Substitutions in a minibinder designed against a Mesorhizobium response regulator

The target was a response regulator from Mesorhizobium sp., or possibly one domain of it.

Target sequence: MSNHTSIAILEDEAFIALDLEESLRDAGFKIAGVFSSCAAALVWLKDNSPNVVVMDIELADGDCADIATLLHARDIPFVVHSASFANSGFHDPIFLHGTWVAKPGSPSDLRNAIHTSLATANDDDVSRPAKAQAGKAS

Starting design, a 73-residue minibinder: MSEEELEEALEQFEAFLEGRPQPVPDRPPSPSEREARYKVYAPLDSPEGRRLLREDREGFREEYRRRMREALQ

The two are predicted to dock like this:
Amino acid sequence: MSNHTSIAILEDEAFIALDLEESLRDAGFKIAGVFSSCAAALVWLKDNSPNVVVMDIELADGDCADIATLLHARDIPFVVHSASFANSGFHDPIFLHGTWVAKPGSPSDLRNAIHTSLATANDDDVSRPAKAQAGKAS
Amino acid sequence: MSEEELEEALEQFEAFLEGRPQPVPDRPPSPSEREARYKVYAPLDSPEGRRLLREDREGFREEYRRRMREALQ
């Protein structure tokens, strides 16, 4: 049995966090942590390095731009799981370095976004804006 | 669900609501436990539930246990 891709989840709505955890485990991923605040995630990331982070833009203690900045600096890919569109105008540009999935994302949408994030072979300059997928209606 | 598993789930949920770090669970919940958690989270992940947790932690814990046991019937 080889190692599974480890995922940290940043989400402050309990239903969404539970659904993400279960859907991603069912898809074969290892859940390394689930965090409802940016502060808790920052503490954990000091000593831990997941393969991918699935994150909301805002958590209970505010905007997680600092998390996204840290992840980008450490070359840890991330998926932005948001009800907002990438071009809504209120997001730190750092979030555009992530792969965007609209809430609610189907398990296949999340799995595909995680694989896209890990693959990042098509570098940030050319592919990122085209791969940002704003939330869709229902 | 054993009493130990119930207490672990309760601690995880408390930490989540308070924005504290929590350990990764060693055991994934069973399908019935997963469904029960949804039924318990709805009333407790609310302004009223969060106020109860802040003001009467043991009352919050008793309400969680009551709802979880009921949902698992």

All structures and changes in binding described here were predicted by computation, and none was measured.

Trial 1 introduced P25H, R37Y and R50G, which together were predicted to diminish binding sharply. In the starting design, the initial baseline, binder Arg37 in helix 2 lay against target Leu18, while Pro25 in a loop and Arg50 in helix 3 only grazed target Arg25 and Asp12, respectively. The variant could not be placed reliably on the target, so its contacts were unknown and no single substitution could be blamed.

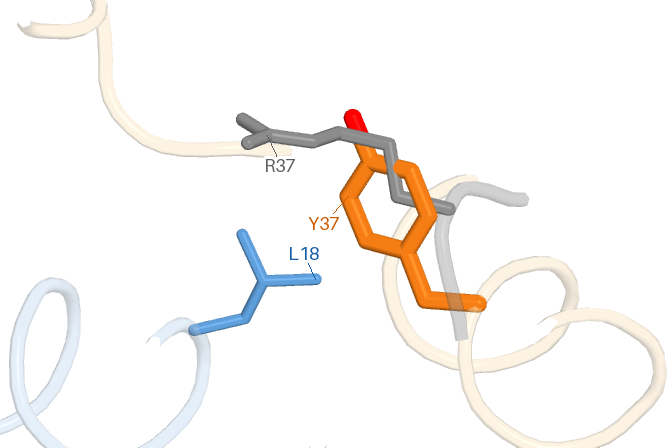
R37Y beside target Leu18, with the old side chain in gray, the new one in orange and target residues in blue. These views use one predicted model apiece and draw its polar contacts as dashes; the text counts only contacts that most of the models share.

Trial 2 paired Q12N with P25D and left predicted affinity essentially unchanged. Neither glutamine nor asparagine at binder position 12, in helix 1, made a lasting contact. Asp25 lost the proline's faint touch on target Arg25 and formed no salt bridge in its place, while binder Tyr38 gained packing against target Glu22. The baseline was kept.

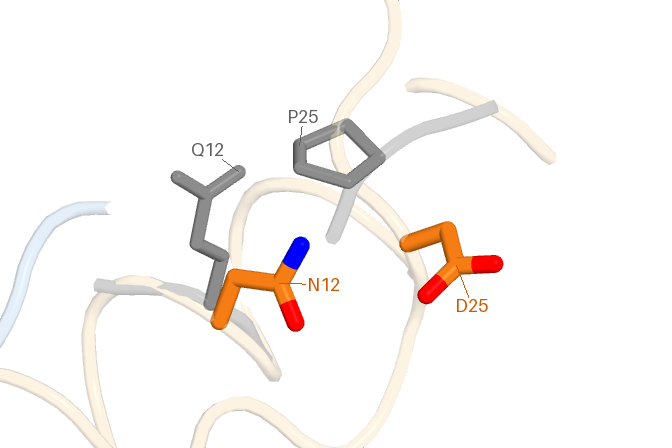
P25D and Q12N, with the old binder laid onto the new pose and no target residue near enough to draw.

In trial 3, G19I and Y38I made the modelled interaction much weaker, and no dependable pose emerged. Binder Gly19, in the loop after helix 1, had hydrogen-bonded through its backbone to target Ser37. Binder Tyr38, in helix 2, had rested on target Phe15, Leu18 and Asp19 and hydrogen-bonded to that aspartate. Isoleucine could have restricted the loop at the first site, and it lacked both the ring and the hydroxyl at the second.

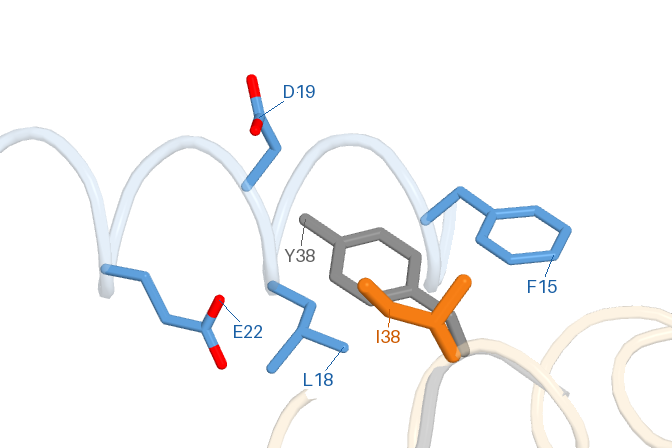
Y38I laid onto the earlier design's pose, with target Phe15, Leu18, Asp19 and Glu22.

Trial 4 combined F16R with R20V and was predicted to destabilize the complex severely. Binder Phe16, in helix 1, had packed against target Glu11 through Ala14, Ala17, Val34 and Ser36, with a backbone hydrogen bond to the serine. Binder Arg20, in the loop, had merely brushed target Ala40. The variant's position was uncertain, but putting a flexible, charged chain in place of so well surrounded a ring seemed the likelier cause.

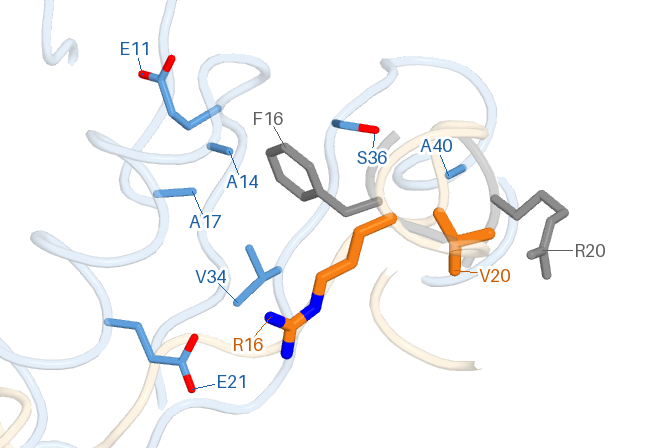
F16R and R20V laid onto the earlier design's pose, with target Glu11, Ala14, Ala17, Glu21, Val34, Ser36 and Ala40.

With P29T, Y38F and Y41F in trial 5, predicted affinity decreased and no trustworthy pose was obtained. Binder Pro29, in the loop, had lightly touched target Glu22 and Arg25, and binder Tyr41, in helix 2, had packed against target Ala14 and Leu18. Both aromatic rings survived, but Phe38 could not supply the hydrogen bond to target Asp19. The share of each substitution was unresolved.

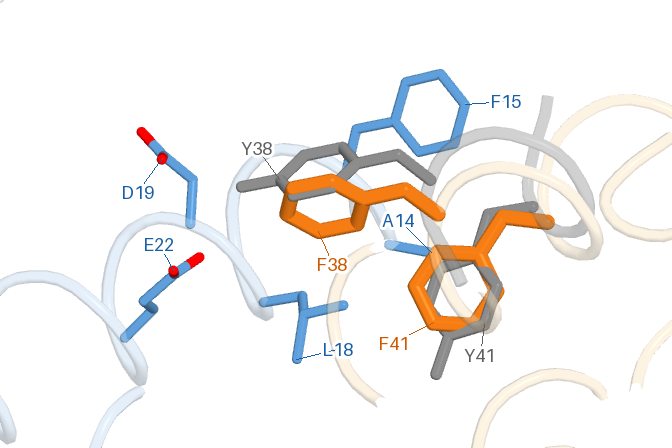
Y38F and Y41F with target Ala14, Phe15, Leu18, Asp19 and Glu22.

Trial 6 tested R34V alone, and the modelled interface improved. Binder Arg34, in helix 2, had packed against target Glu22 and formed salt bridges with it and with target Asp26. Valine kept only the packing. Exposed salt bridges often contribute little once the costs of shedding water and ordering a long side chain are paid, so a compact hydrophobic group may have provided the useful contact more cheaply. This variant became the baseline.

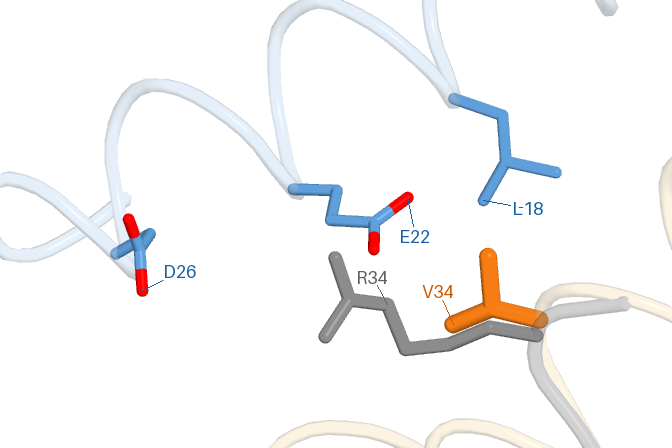
R34V with target Leu18, Glu22 and Asp26.

Trial 7 added Q12R and R37K, a pair predicted to boost binding. Binder Gln12 just reached target Glu21 in this baseline, whereas the longer, positively charged arginine formed a salt bridge with it. Binder Lys37 packed against target Leu18 as arginine had, presumably through its aliphatic stem. The new bridge was a plausible source of the gain, although the substitutions were not separated. Both were carried forward.

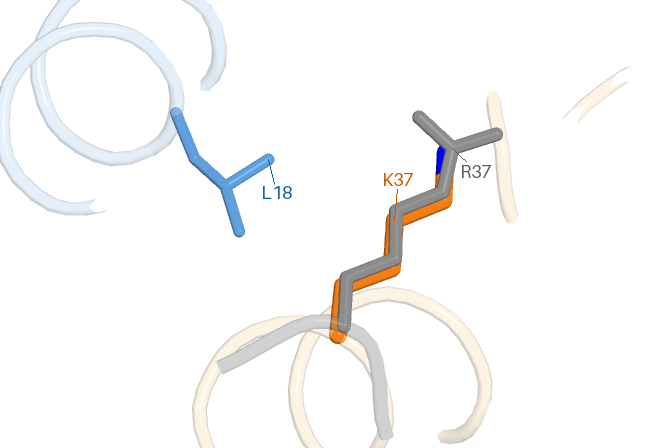
R37K beside target Leu18.

R50V, in trial 8, caused a large decrease in predicted affinity. In the current baseline, binder Arg50 reached from helix 3 to hydrogen-bond with the backbone of target Asp12. Valine had neither the length nor a side-chain donor to do so, and the variant had no reliable pose. Glycine had accompanied a similar loss in trial 1, consistent with this arginine mattering more than its initially faint contact suggested.

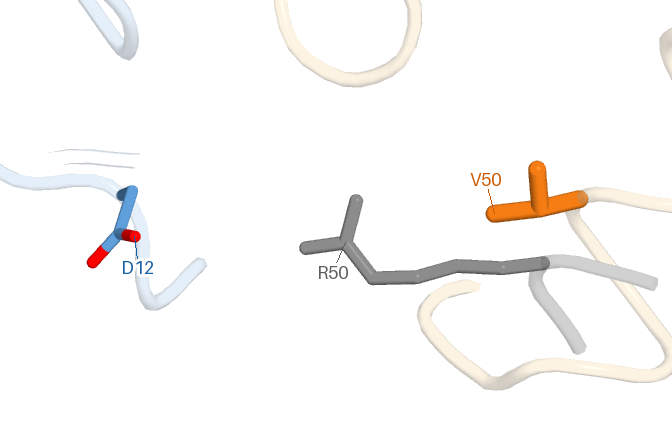
R50V beside target Asp12.

Trial 9 placed G19L and Q22W in the binder loop, and the modelled interface deteriorated greatly. Gly19 had made its backbone hydrogen bond to target Ser37, and Gln22 had hydrogen-bonded to the backbone of target Val34. No new contacts could be assigned with confidence. As in trial 3, a side chain at position 19 may have crowded the target or disfavored a bend available to glycine, though the bulky tryptophan could also have contributed.

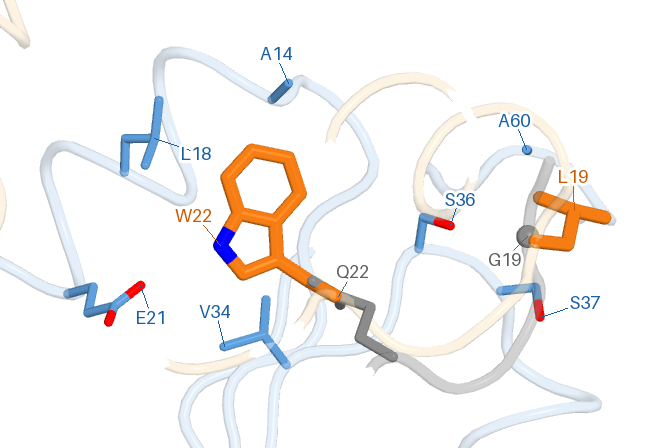
G19L and Q22W with target Ala14, Leu18, Glu21, Val34, Ser36, Ser37 and Ala60.

The single substitution F13P in trial 10 was predicted to destabilize the complex greatly. Binder Phe13, in helix 1, had lain against target Ala14. The variant adopted a different pose, in which Pro13 met target Phe15 instead. Proline removed the aromatic surface and a backbone hydrogen-bond donor, and may have distorted the helix that also carried binder Phe16.

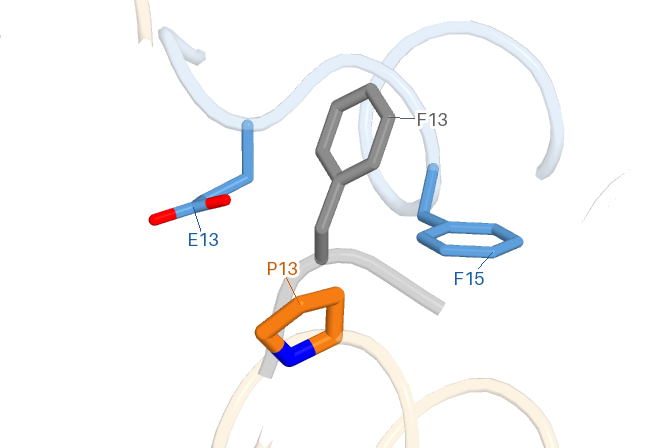
F13P with target Glu13 and Phe15, the old binder laid onto the new pose.

In trial 11, G19E, P21I and Y38F together made the modelled interaction far weaker, leaving no credible pose. The substitutions affected the binder loop's hydrogen bond from Gly19 to target Ser37, its packing of Pro21 against target Ala40, and the hydroxyl that linked binder Tyr38 to target Asp19. Positions 19 and 38 had each figured in earlier losses, but neither had been changed alone.

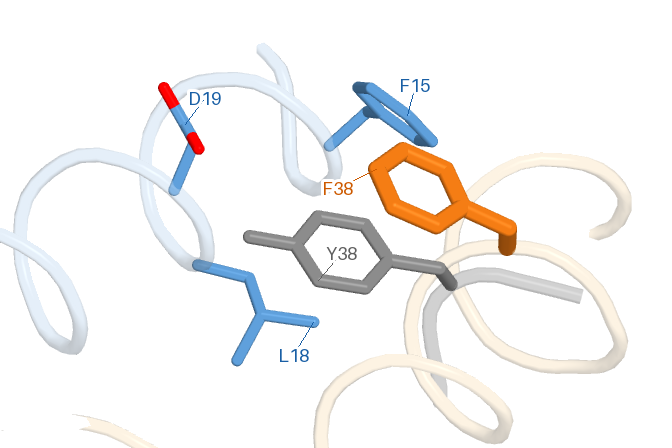
Y38F laid onto the earlier design's pose, with target Phe15, Leu18 and Asp19.

Trial 12 isolated Y41F, which was predicted to diminish binding. Binder Phe41 packed against target Ala14 and Leu18 just as the tyrosine had, so the contacts did not explain the loss. The hydroxyl appeared to matter despite making no identified hydrogen bond to the target, and its removal may also have contributed in trial 5.

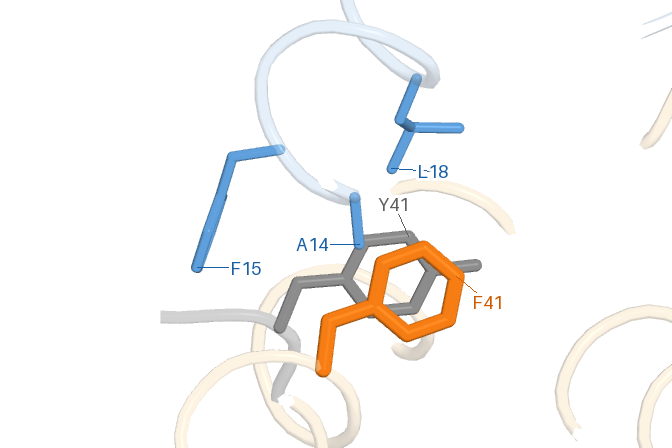
Y41F with target Ala14, Phe15 and Leu18.

Predicted affinity decreased steeply in trial 13, which combined F13H and V34G. Binder Phe13 and Val34 had packed against target Ala14 and Glu22, respectively, and the variant could not be positioned with any certainty. Histidine offered a smaller, more polar ring, while glycine removed the side chain altogether and could have loosened helix 2.

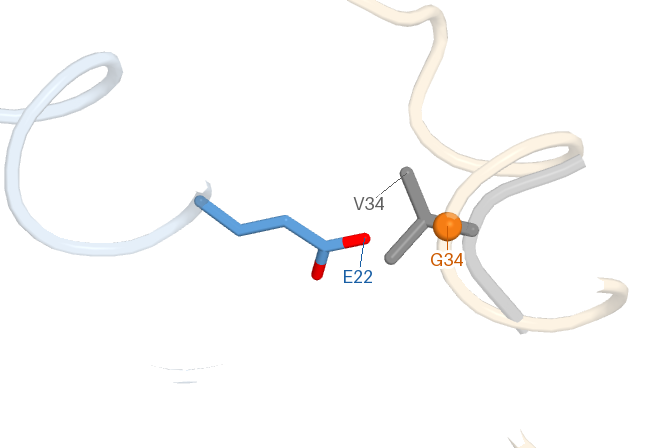
V34G beside target Glu22.

Trial 14, with R12W and P21Q, produced no appreciable change in predicted binding. Binder Trp12 gave up the salt bridge to target Glu21 and packed against target Val34 instead. Binder Gln21 only skimmed target Ala40 and Val43, where proline had sat against Ala40. The new hydrophobic contact may have offset these losses; in any case, the bridge appeared replaceable. The baseline stayed as it was.

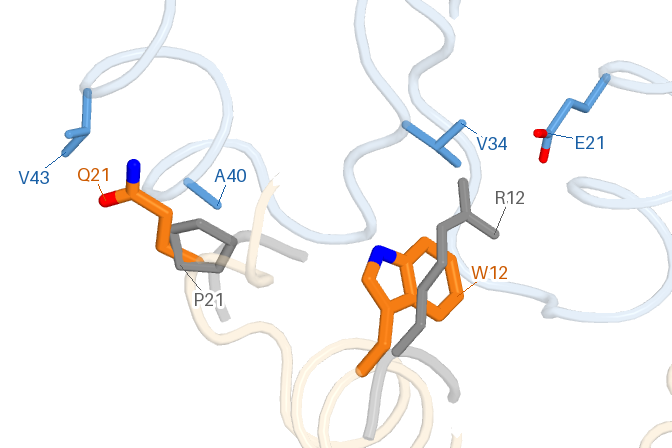
P21Q and R12W with target Glu21, Val34, Ala40 and Val43.

In trial 15, F13Y made the modelled interaction weaker. Binder Tyr13 retained only marginal contact with target Ala14, although binder Tyr41 gained packing against target Phe15. The added hydroxyl may have shifted the ring away from the alanine. Together with the proline and histidine variants, this suggested that position 13 suited a wholly nonpolar aromatic ring.

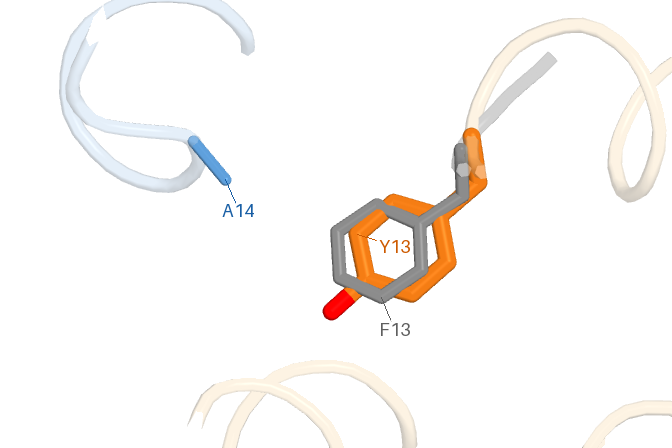
F13Y beside target Ala14.

Trial 16 introduced Q22Y and P43A, and predicted affinity increased greatly. Binder Tyr22 lost the glutamine's hydrogen bond to the backbone of target Val34 and made no persistent contact of its own. Binder position 43, in helix 2, had no steady contact before or after, but binder Pro21 now also packed against target Phe35. These contacts hardly explained so large a gain; a reseated loop or a more regular helix without proline were possibilities. Both substitutions entered the baseline.

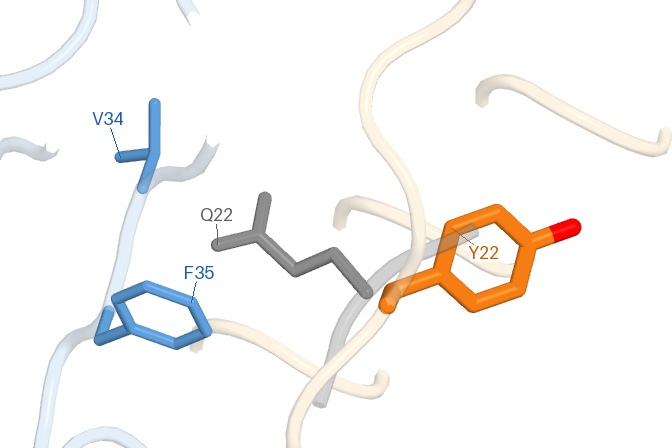
Q22Y with target Val34 and Phe35.

Trial 17 brought together P28E, P29R and V34I, which were predicted to stabilize the complex. In the binder loop, Glu28 lost the proline's slight contact with target Arg25. Binder Arg29 replaced glancing contacts with salt bridges to target Glu21 and Glu22, though it lay near the like-charged target Arg25. Binder Ile34 preserved the packing against target Glu22. The bridges may have outweighed the repulsion, but no substitution was tested separately, and all were retained.

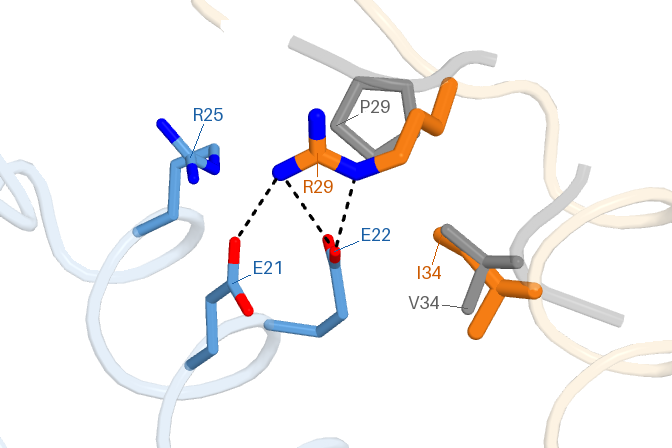
P29R and V34I with target Glu21, Glu22 and Arg25.

This variant was the best overall, with a confidently modelled interface and much stronger predicted binding than the starting design. It carried Q12R, Q22Y, P28E, P29R, R34I, R37K and P43A.

Final design: MSEEELEEALERFEAFLEGRPYPVPDRERSPSEIEAKYKVYAALDSPEGRRLLREDREGFREEYRRRMREALQ

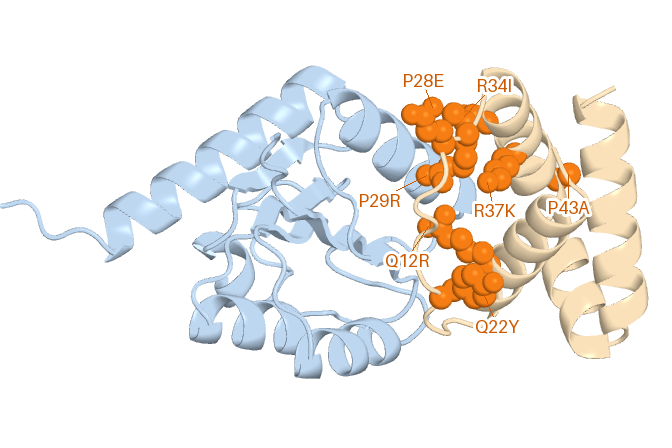
The whole final complex, with the target in pale blue, the binder in pale orange and side chains that differ from the start as orange spheres.

The predictions favored a binder that covered the target helix bearing Ala14, Phe15, Ala17 and Leu18 with aromatic side chains: phenylalanine at binder positions 13 and 16, and tyrosine at 38 and 41, with the Tyr38 hydroxyl meeting target Asp19. Binder Lys37 added packing against target Leu18, while binder Asp45, never varied, and Arg50 offered hydrogen bonds to the backbones of target Ala14 and Asp12, respectively. In the binder loop, the favored arrangement kept Gly19 against target Ser37, Pro21 against target Phe35 and Ala40, and the untested Val24 against target Ile31 and Gly33. Tyr22 and Ala43 were favored as a pair, for unclear reasons.

At the target's acidic Glu21 and Glu22, the preferred designs placed arginines at binder positions 12 and 29 and a branched hydrophobic residue at 34, where valine outperformed a salt-bridging arginine. On single substitutions, the predictions argued against proline or tyrosine at 13, phenylalanine at 41 and valine at 50. Less directly, from combined substitutions, they argued against replacing Phe16, Gly19 or Tyr38 and against glycine at 34.